# Side-chain requirements of an antibody Fv against a bacterial DUF1904 protein

A site that mixes charged and nonpolar groups poses a chemical problem: a binder must cover the nonpolar surface without stripping water from charges that it cannot pair. The bacterial DUF1904 domain-containing protein presented such a site, formed from helices, loops and an extended C-terminal segment. Single changes to an antibody Fv were compared in turn with the parent sequence, meaning the best design up to that point. All structures and outcomes came from computation, and none was measured experimentally.

Target sequence: MPQLRFHGVTPARLAPVSRALIDQLSEATATARDEFTLECITTQYVFDGQLVDAFPFVEVLWFERGQKVRDLCAQSIAHAMNEAGYPEAESFFIALEPSGYYIAGKPLAQIADKPLAQDGSSDSA

Starting Fv: VH: EVQLVQSGAEVKKPGSSVKVSCKASGGTSSVLIVSWVRQAPGQGLEWMGVIIIEISTANYAQKFQGRVTITADESTSTAYMELSSLRSEDTAVYYCARLVPLNNGVVLDYWGQGTLVTVSS VL: NFMLTQPHSVSESPGKTVTISCTRSSGSIRSSSIQWYQQRPGSAPTTVIYENTKRPSGVPDRFSGSIDSSSNSASLTISGLKTEDEADYYCQSYLHPFSVVVFGGGTKLTVL

In silico complex, binder last:
């Protein structure tokens, strides 16, 4: 877990850049590669009564790791989107509470220590 | 091809602190991730925490939360581990190791030589 | 958290085969990959198996790893035992999604 939701981005364009993106995100977070879910969300945009071209953006659902990690991830996402043909793409991050995340019906706070970066450099938002 | 060189052995009194350094050299680029692992005499390996050197962002094992501080100096590619309020059971060899994300999990693929910290009164 | 349980010690004769087990206490052994480290006395650990079954360059093919879902365990198998294989062996797993490293208790291999 992090989960990346790509809006206005096709699987055909994402797939060729996805390996390098996962490598960079894994290193920036010290997180295993298969914890990253890359989803292409089908979207239709409406403006002034018309269907318009989708605006590309990436939602990142994750556990908070601080501003420095977020900035690295955002840079990696922007680079991948530029290489995939979406230089205008934007991204934003939504932090989940560990107590609201469940594995096999149990909240994560009962299962494991948090991976929060709190000592050496605090990036509390 | 990455080499991790640690600071020398230390003898400490209970209640004091120790700071061990780990300098990385070699390697061709990439974000360097350093994990700290200790081993008490005749005992197993115990994970303490990890740091992403480029951004000085650390994460800790719950057992050590509040007593350990892991920091970095990107300009010298050096990680530091400081353990406070030392007790005799903190006597151990302290290792740094490079952490590499795998498809499902992580591996510690290069290890420093270890730093013996002895806590005795 | 979960624990990884290894036998405290195993022994076998040169030329024979030994298997070292690593059993996960809760959750599936398949939830994350298993790494194996060899530690000779006075030395830092080195990787002999990663991602359940893979060998780093320079590790002989007589070292192999496997996973058994029915016993919820991983195994390190060393065939054609040599005296230089005498070492401590640790399995290692990973607790997602928080990126926590977990070691087994270690196994002392004696080659008699």
């Amino acid at each position: 877990m992090p989960q990346l939701r790509f809006h206005g981005v096709t699987p055909a364009r994402l797939a060729p850049v996805s390996r390098a993106l996962i490598d960079q995100l894994s290193e920036a977070t010290a997180t295993a590669r298969d914890e990253f879910t890359l989803e292409c969300i089908t979207t239709q945009y409406v403006f002034d009564g018309q269907l318009v071209d989708a605006f590309p953006f990436v939602e990142v659902l994750w556990f908070e790791r601080g501003q420095k990690v977020r900035d690295l991830c955002a840079q990696s996402i922007a680079h991948a989107m530029n290489e995939a043909g979406y230089p205008e793409a934007e991204s934003f991050f939504i932090a989940l509470e560990p107590s609201g995340y469940y594995i096999a019906g149990k909240p994560l706070a009962q299962i494991a220590d948090k991976p929060l970066a709190q000592d050496g450099s605090s990036d509390s938002a | 091809e990455v080499q991790l060189v640690q600071s020398g052995a230390e003898v400490k009194k209970p209640g004091s602190s120790v700071k061990v350094s780990c300098k990385a050299s070699g390697g061709t680029s990439s974000v360097l991730i350093v994990s700290w692992v200790r081993q008490a005499p005749g005992q197993g390996l115990e994970w303490m925490g990890v740091i992403i050197i480029e951004i000085s962002t650390a994460n800790y094992a719950q057992k050590f939360q509040g007593r350990v501080t892991i920091t970095a100096d990107e300009s010298t590619s050096t990680a530091y581990m400081e353990l406070s309020s030392l007790r005799s059971e903190d006597t151990a060899v302290y290792y740094c190791a490079r952490l590499v994300p795998l498809n499902n999990g992580v591996v510690l693929d290069y290890w420093g030589q270890g730093t013996l910290v002895t806590v005795s009164s | 958290n979960f624990m990884l349980t290894q036998p405290h010690s195993v022994s076998e004769s040169p030329g024979k085969t030994v298997t070292i087990s690593c059993t996960r206490s809760s959750g599936s052994i398949r939830s994350s990959s298993i790494q194996w480290y060899q530690q000779r006395p006075g030395s830092a650990p080195t990787t002999v198996i990663y991602e359940n079954t893979k060998r780093p360059s320079g590790v002989p093919d007589r070292f192999s790893g496997s996973i058994d879902s029915s016993s919820n365990s991983a195994s390190l198998t060393i065939s054609g035992l040599k005296t230089e294989d005498e070492a401590d062996y640790y399995c290692q797993s990973y607790l997602h999604p928080f990126s926590v490293v977990v070691f087994g208790g270690g196994t002392k291999l004696t080659v008699l």

Binder residues are marked VH or VL and numbered sequentially along each chain; unmarked residues belong to the target.

## The surface around Ala30

The first variant carried VH p.Ile33Arg, in CDR-H1, where the isoleucine rested against Glu27 and Ala30. The change was predicted to destabilize the complex severely and was not kept. No reliable binding pose emerged. Although arginine might have paired with Glu27, its long, charged side chain probably fitted poorly in a space occupied by a compact hydrocarbon.

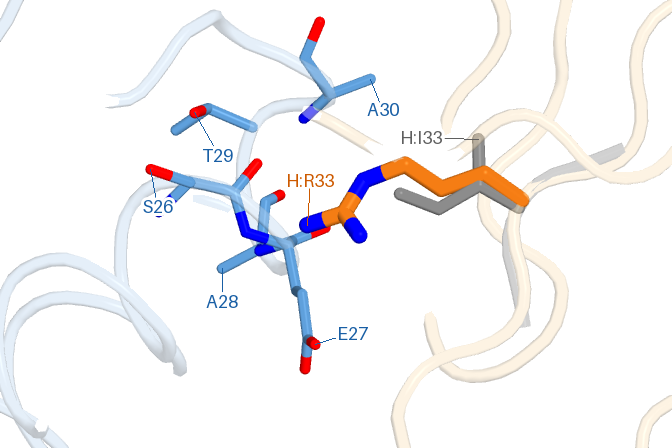
VH p.Ile33Arg is shown beside target Glu27 and Ala30, with the old side chain in gray, the new one in orange and target residues in blue. Only one of the repeated predictions is pictured each time, with dashes for its possible hydrogen bonds; some don't hold up in repeat predictions, and the text doesn't count them.

In CDR-H3, VH p.Leu99Lys replaced a leucine that only grazed Ala30. This was expected to reduce affinity greatly, so the leucine stayed. The Fv could not be placed with confidence. The leucine may have supported the surrounding loops in a sheltered position, where a charge would be costly to bury.

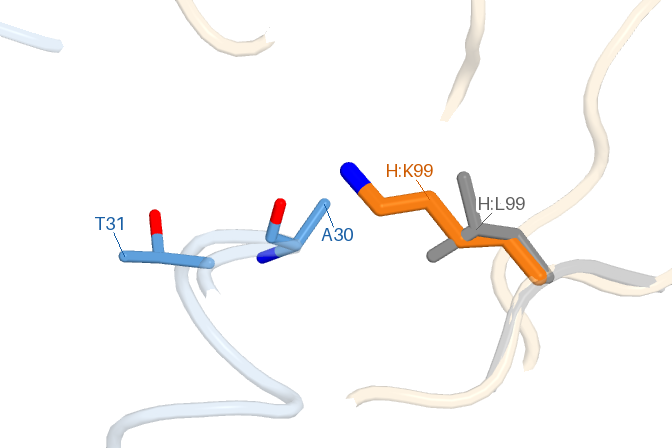
VH p.Leu99Lys is shown with target Ala30 and Thr31.

## The CDR-L3 contact with Ala112

VL p.Leu95Gln substituted a polar amide for a leucine that lay against Ala112. The change was predicted to stabilize the complex, and this variant became the parent sequence. Glutamine preserved the Ala112 contact, while VH Ser56 gained a main-chain hydrogen bond with Gly120 and packing against Gly120 and Ser121. An amide may suit a partly exposed position, but the local contacts did not explain those distant gains.

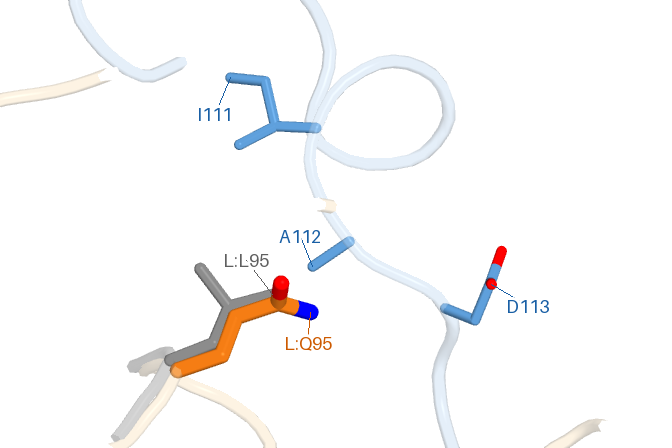
VL p.Leu95Gln appears alongside target Ile111, Ala112 and Asp113.

## The CDR-H2 face

VH p.Ile55Asp put a carboxylate where isoleucine had packed against Lys68, Val69 and Leu72 on a target helix. The variant was set aside, as the change was expected to reduce affinity sharply. It yielded no dependable pose. Any attraction to Lys68 was probably outweighed by losing nonpolar contact and desolvating an acid beside valine and leucine.

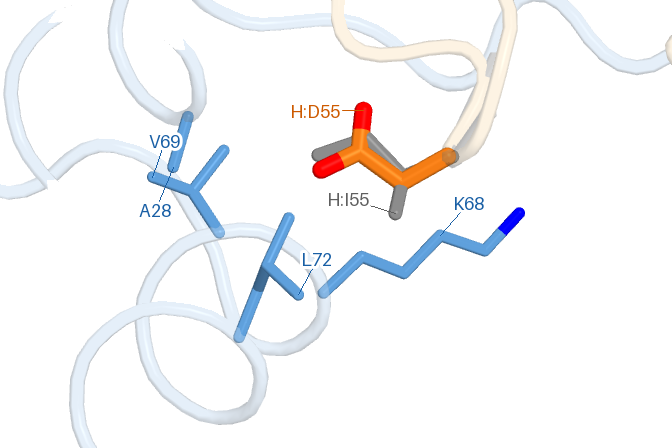
VH p.Ile55Asp is drawn with target Ala28, Lys68, Val69 and Leu72.

Nearby, VH p.Ala58Trp enlarged a residue whose backbone was hydrogen-bonded to that of Gln118. Tryptophan was predicted to destabilize the complex and was not retained. It kept the hydrogen bond and added packing against Gln118 and Gly120, but VH Ser56 lost its packing against Gly120, and VH Ala72 lost main-chain bonds to Gly120 and Ser122. The indole may have displaced the target's C-terminal segment, gaining local contact at the expense of a wider network.

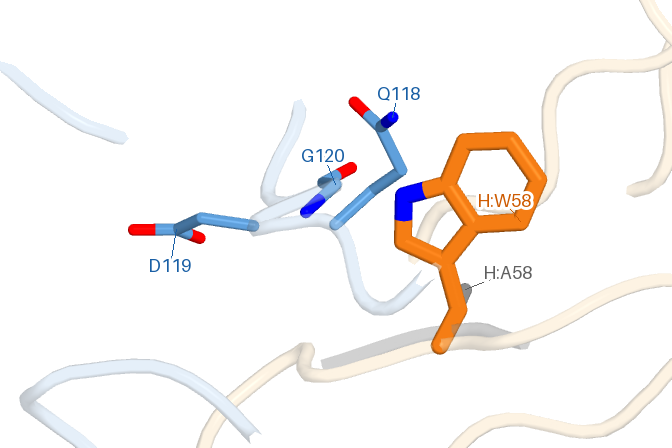
VH p.Ala58Trp is shown near target Gln118, Asp119 and Gly120.

## The CDR-H3 backbone and Arg33

VH p.Leu102Ser shortened a residue that met the target through a main-chain hydrogen bond with Arg33. Affinity was expected to remain about the same, and the parent sequence stood. Serine formed the same bond, suggesting that the backbone mattered here more than the side chain.

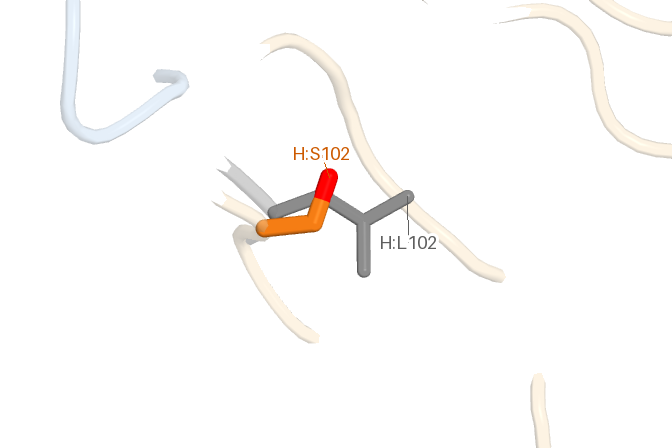
VH p.Leu102Ser is shown with no target residue near enough to be drawn.

## The surface around Leu108 and Pro115

VL p.Phe98Arg replaced a CDR-L3 phenylalanine that touched Phe63, Pro98, Leu108 and the stretch from Ala112 to Pro115. Arginine was predicted to destabilize the complex strongly and was discarded. The model gave no trustworthy pose. A flexible cation was probably a poor substitute for a ring on this largely nonpolar surface, even with Asp113 close by.

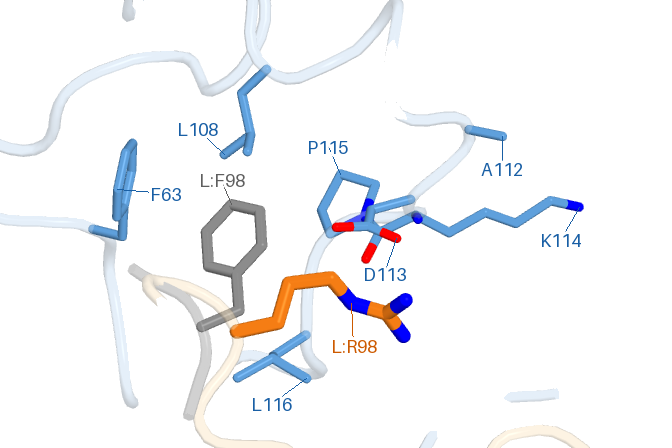
VL p.Phe98Arg appears with target Phe63, Leu108 and Ala112 through Leu116.

VL p.Phe98Glu introduced the opposite charge in place of the same ring and its contacts. It was expected to reduce affinity, though less drastically than arginine, and phenylalanine remained. The pose was again uncertain. That both charges fared worse pointed to lost nonpolar packing as the likely common cause.

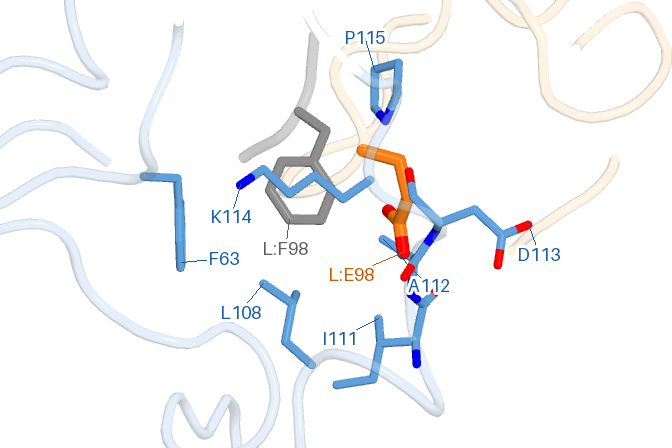
VL p.Phe98Glu appears with target Phe63, Leu108 and Ile111 through Pro115.

## VH hydrogen bonds to Arg33, Asp34 and Gln118

VH p.Asn103Trp removed a CDR-H3 asparagine that hydrogen-bonded to Arg33 and also paired its backbone with that of Asp34. The change was predicted to destabilize the complex markedly, leaving the parent sequence in place. No new contacts could be assigned reliably. The bulky indole presumably could not reproduce the amide's bonding geometry and may have crowded the loop.

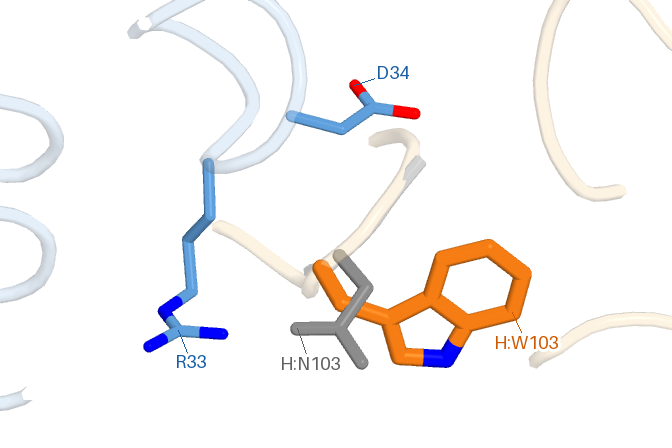
VH p.Asn103Trp is drawn beside target Arg33 and Asp34.

VH p.Ala58Phe placed a phenyl ring on the CDR-H2 alanine that shared a backbone bond with Gln118. Expected to reduce affinity greatly, it was not carried forward. The binding mode was left unresolved. Both aromatic replacements thus suggested limited room beside the target strand, although size did not explain why phenylalanine fared worse than the larger tryptophan.

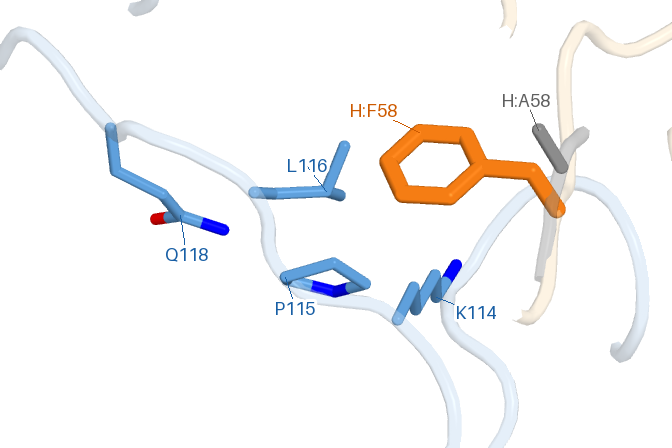
VH p.Ala58Phe is shown with target Lys114, Pro115, Leu116 and Gln118.

## CDR-L3 around Glu35 and Phe63

VL p.His96Arg exchanged a histidine lying against Glu35 for a longer, positively charged residue. This change was expected to enhance affinity greatly and entered the parent sequence. Arginine still packed against Glu35 and formed salt bridges with both Asp34 and Glu35. Elsewhere, VH Leu99 settled against Ala30, while VH Asn104 lost contact with Asp34. The benefit probably arose because guanidinium complemented the acidic pair better than a shorter, mostly neutral imidazole.

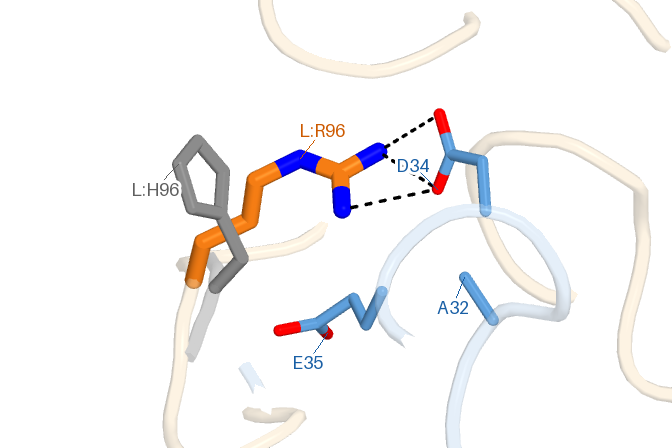
VL p.His96Arg is shown with target Ala32, Asp34 and Glu35.

At the adjacent position, VL p.Pro97Tyr replaced a proline that touched Phe63 and Leu108. Tyrosine was predicted to stabilize the complex and was adopted. It kept both contacts, reached Met1, Tyr101 and Ile103, and hydrogen-bonded through its backbone to Glu35. VH Ile52 also gained contact with Ala28, although VL Arg96 lost its salt bridge to Glu35. Fuller coverage of the nonpolar patch, together with a backbone NH that proline lacks, probably outweighed that loss.

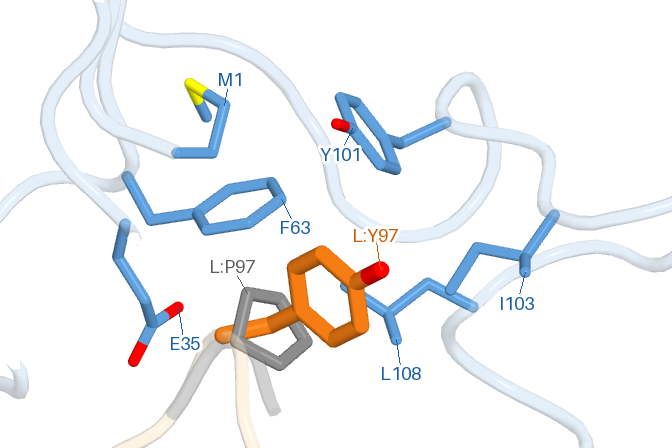
VL p.Pro97Tyr is drawn among target Met1, Glu35, Phe63, Tyr101, Ile103 and Leu108.

VL p.Tyr94Arg altered a tyrosine that packed against Ala32 and Glu35 and hydrogen-bonded to both, reaching Ala32 at its backbone. The change was predicted to destabilize the complex severely, so tyrosine was retained. Arginine made a salt bridge with Glu35 but gave up the tyrosine's interactions. The contact of VH Ile52 with Ala28 and the hydrogen bond from VL Ser99 to Thr31 also disappeared. An ion pair apparently could not replace a rigid ring that combined packing with a well-placed hydroxyl.

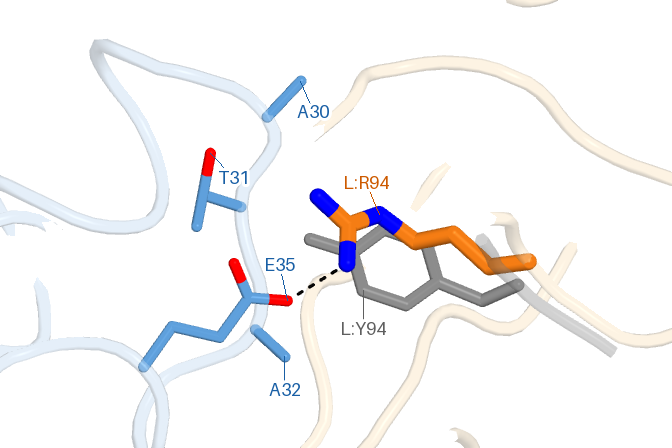
VL p.Tyr94Arg appears beside target Ala30, Thr31, Ala32 and Glu35.

VL p.Tyr97Phe removed the hydroxyl from the ring touching Met1, Phe63, Tyr101, Ile103 and Leu108. Predicted stability was essentially unchanged, and the parent sequence kept tyrosine. Phenylalanine reproduced the packing and the backbone bond to Glu35, which implied that the hydroxyl contributed little.

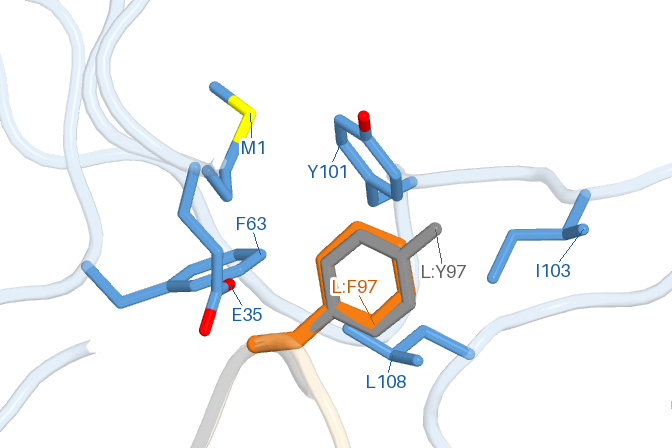
VL p.Tyr97Phe is drawn among target Met1, Glu35, Phe63, Tyr101, Ile103 and Leu108.

## The interface as a whole

The best design combined VL p.Leu95Gln, VL p.His96Arg and VL p.Pro97Tyr with an unchanged VH. Its interface was modelled with confidence, and together the changes were expected to enhance affinity greatly over the starting Fv.

Best design: VH: EVQLVQSGAEVKKPGSSVKVSCKASGGTSSVLIVSWVRQAPGQGLEWMGVIIIEISTANYAQKFQGRVTITADESTSTAYMELSSLRSEDTAVYYCARLVPLNNGVVLDYWGQGTLVTVSS VL: NFMLTQPHSVSESPGKTVTISCTRSSGSIRSSSIQWYQQRPGSAPTTVIYENTKRPSGVPDRFSGSIDSSSNSASLTISGLKTEDEADYYCQSYQRYFSVVVFGGGTKLTVL

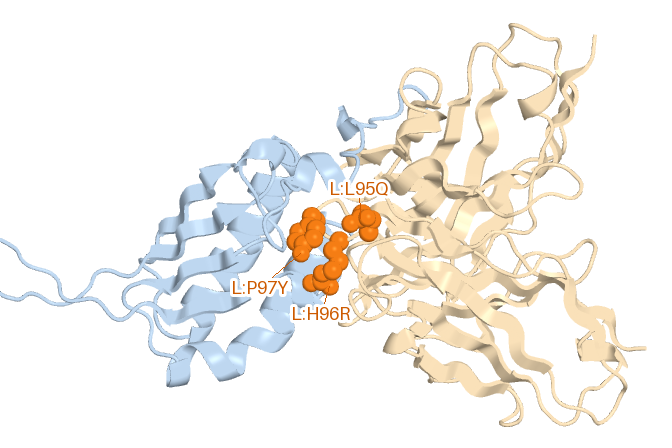
The whole complex is shown with the target in pale blue, the binder in pale orange and side chains that differ from the start as orange spheres.

The predictions favored a CDR-L3 that presented aromatic rings around a well-placed positive charge: tyrosine at VL 94 for Ala32 and Glu35, arginine at VL 96 for the acidic pair, tyrosine or phenylalanine at VL 97 for the patch around Phe63, and phenylalanine at VL 98 against Leu108 and Pro115. Glutamine was preferred to leucine at VL 95, for unclear reasons. On the other chain, they favored aliphatic residues at VH 33, VH 55 and VH 99, asparagine at VH 103 facing Arg33, and a small residue at VH 58, where the backbone paired with the target strand. VH 102 accepted either leucine or serine. They disfavored charges at the nonpolar VH contacts and at VL 98, bulky rings at VH 58 or VH 103, and a salt bridge gained at the cost of the packing and hydrogen bonds of VL Tyr94.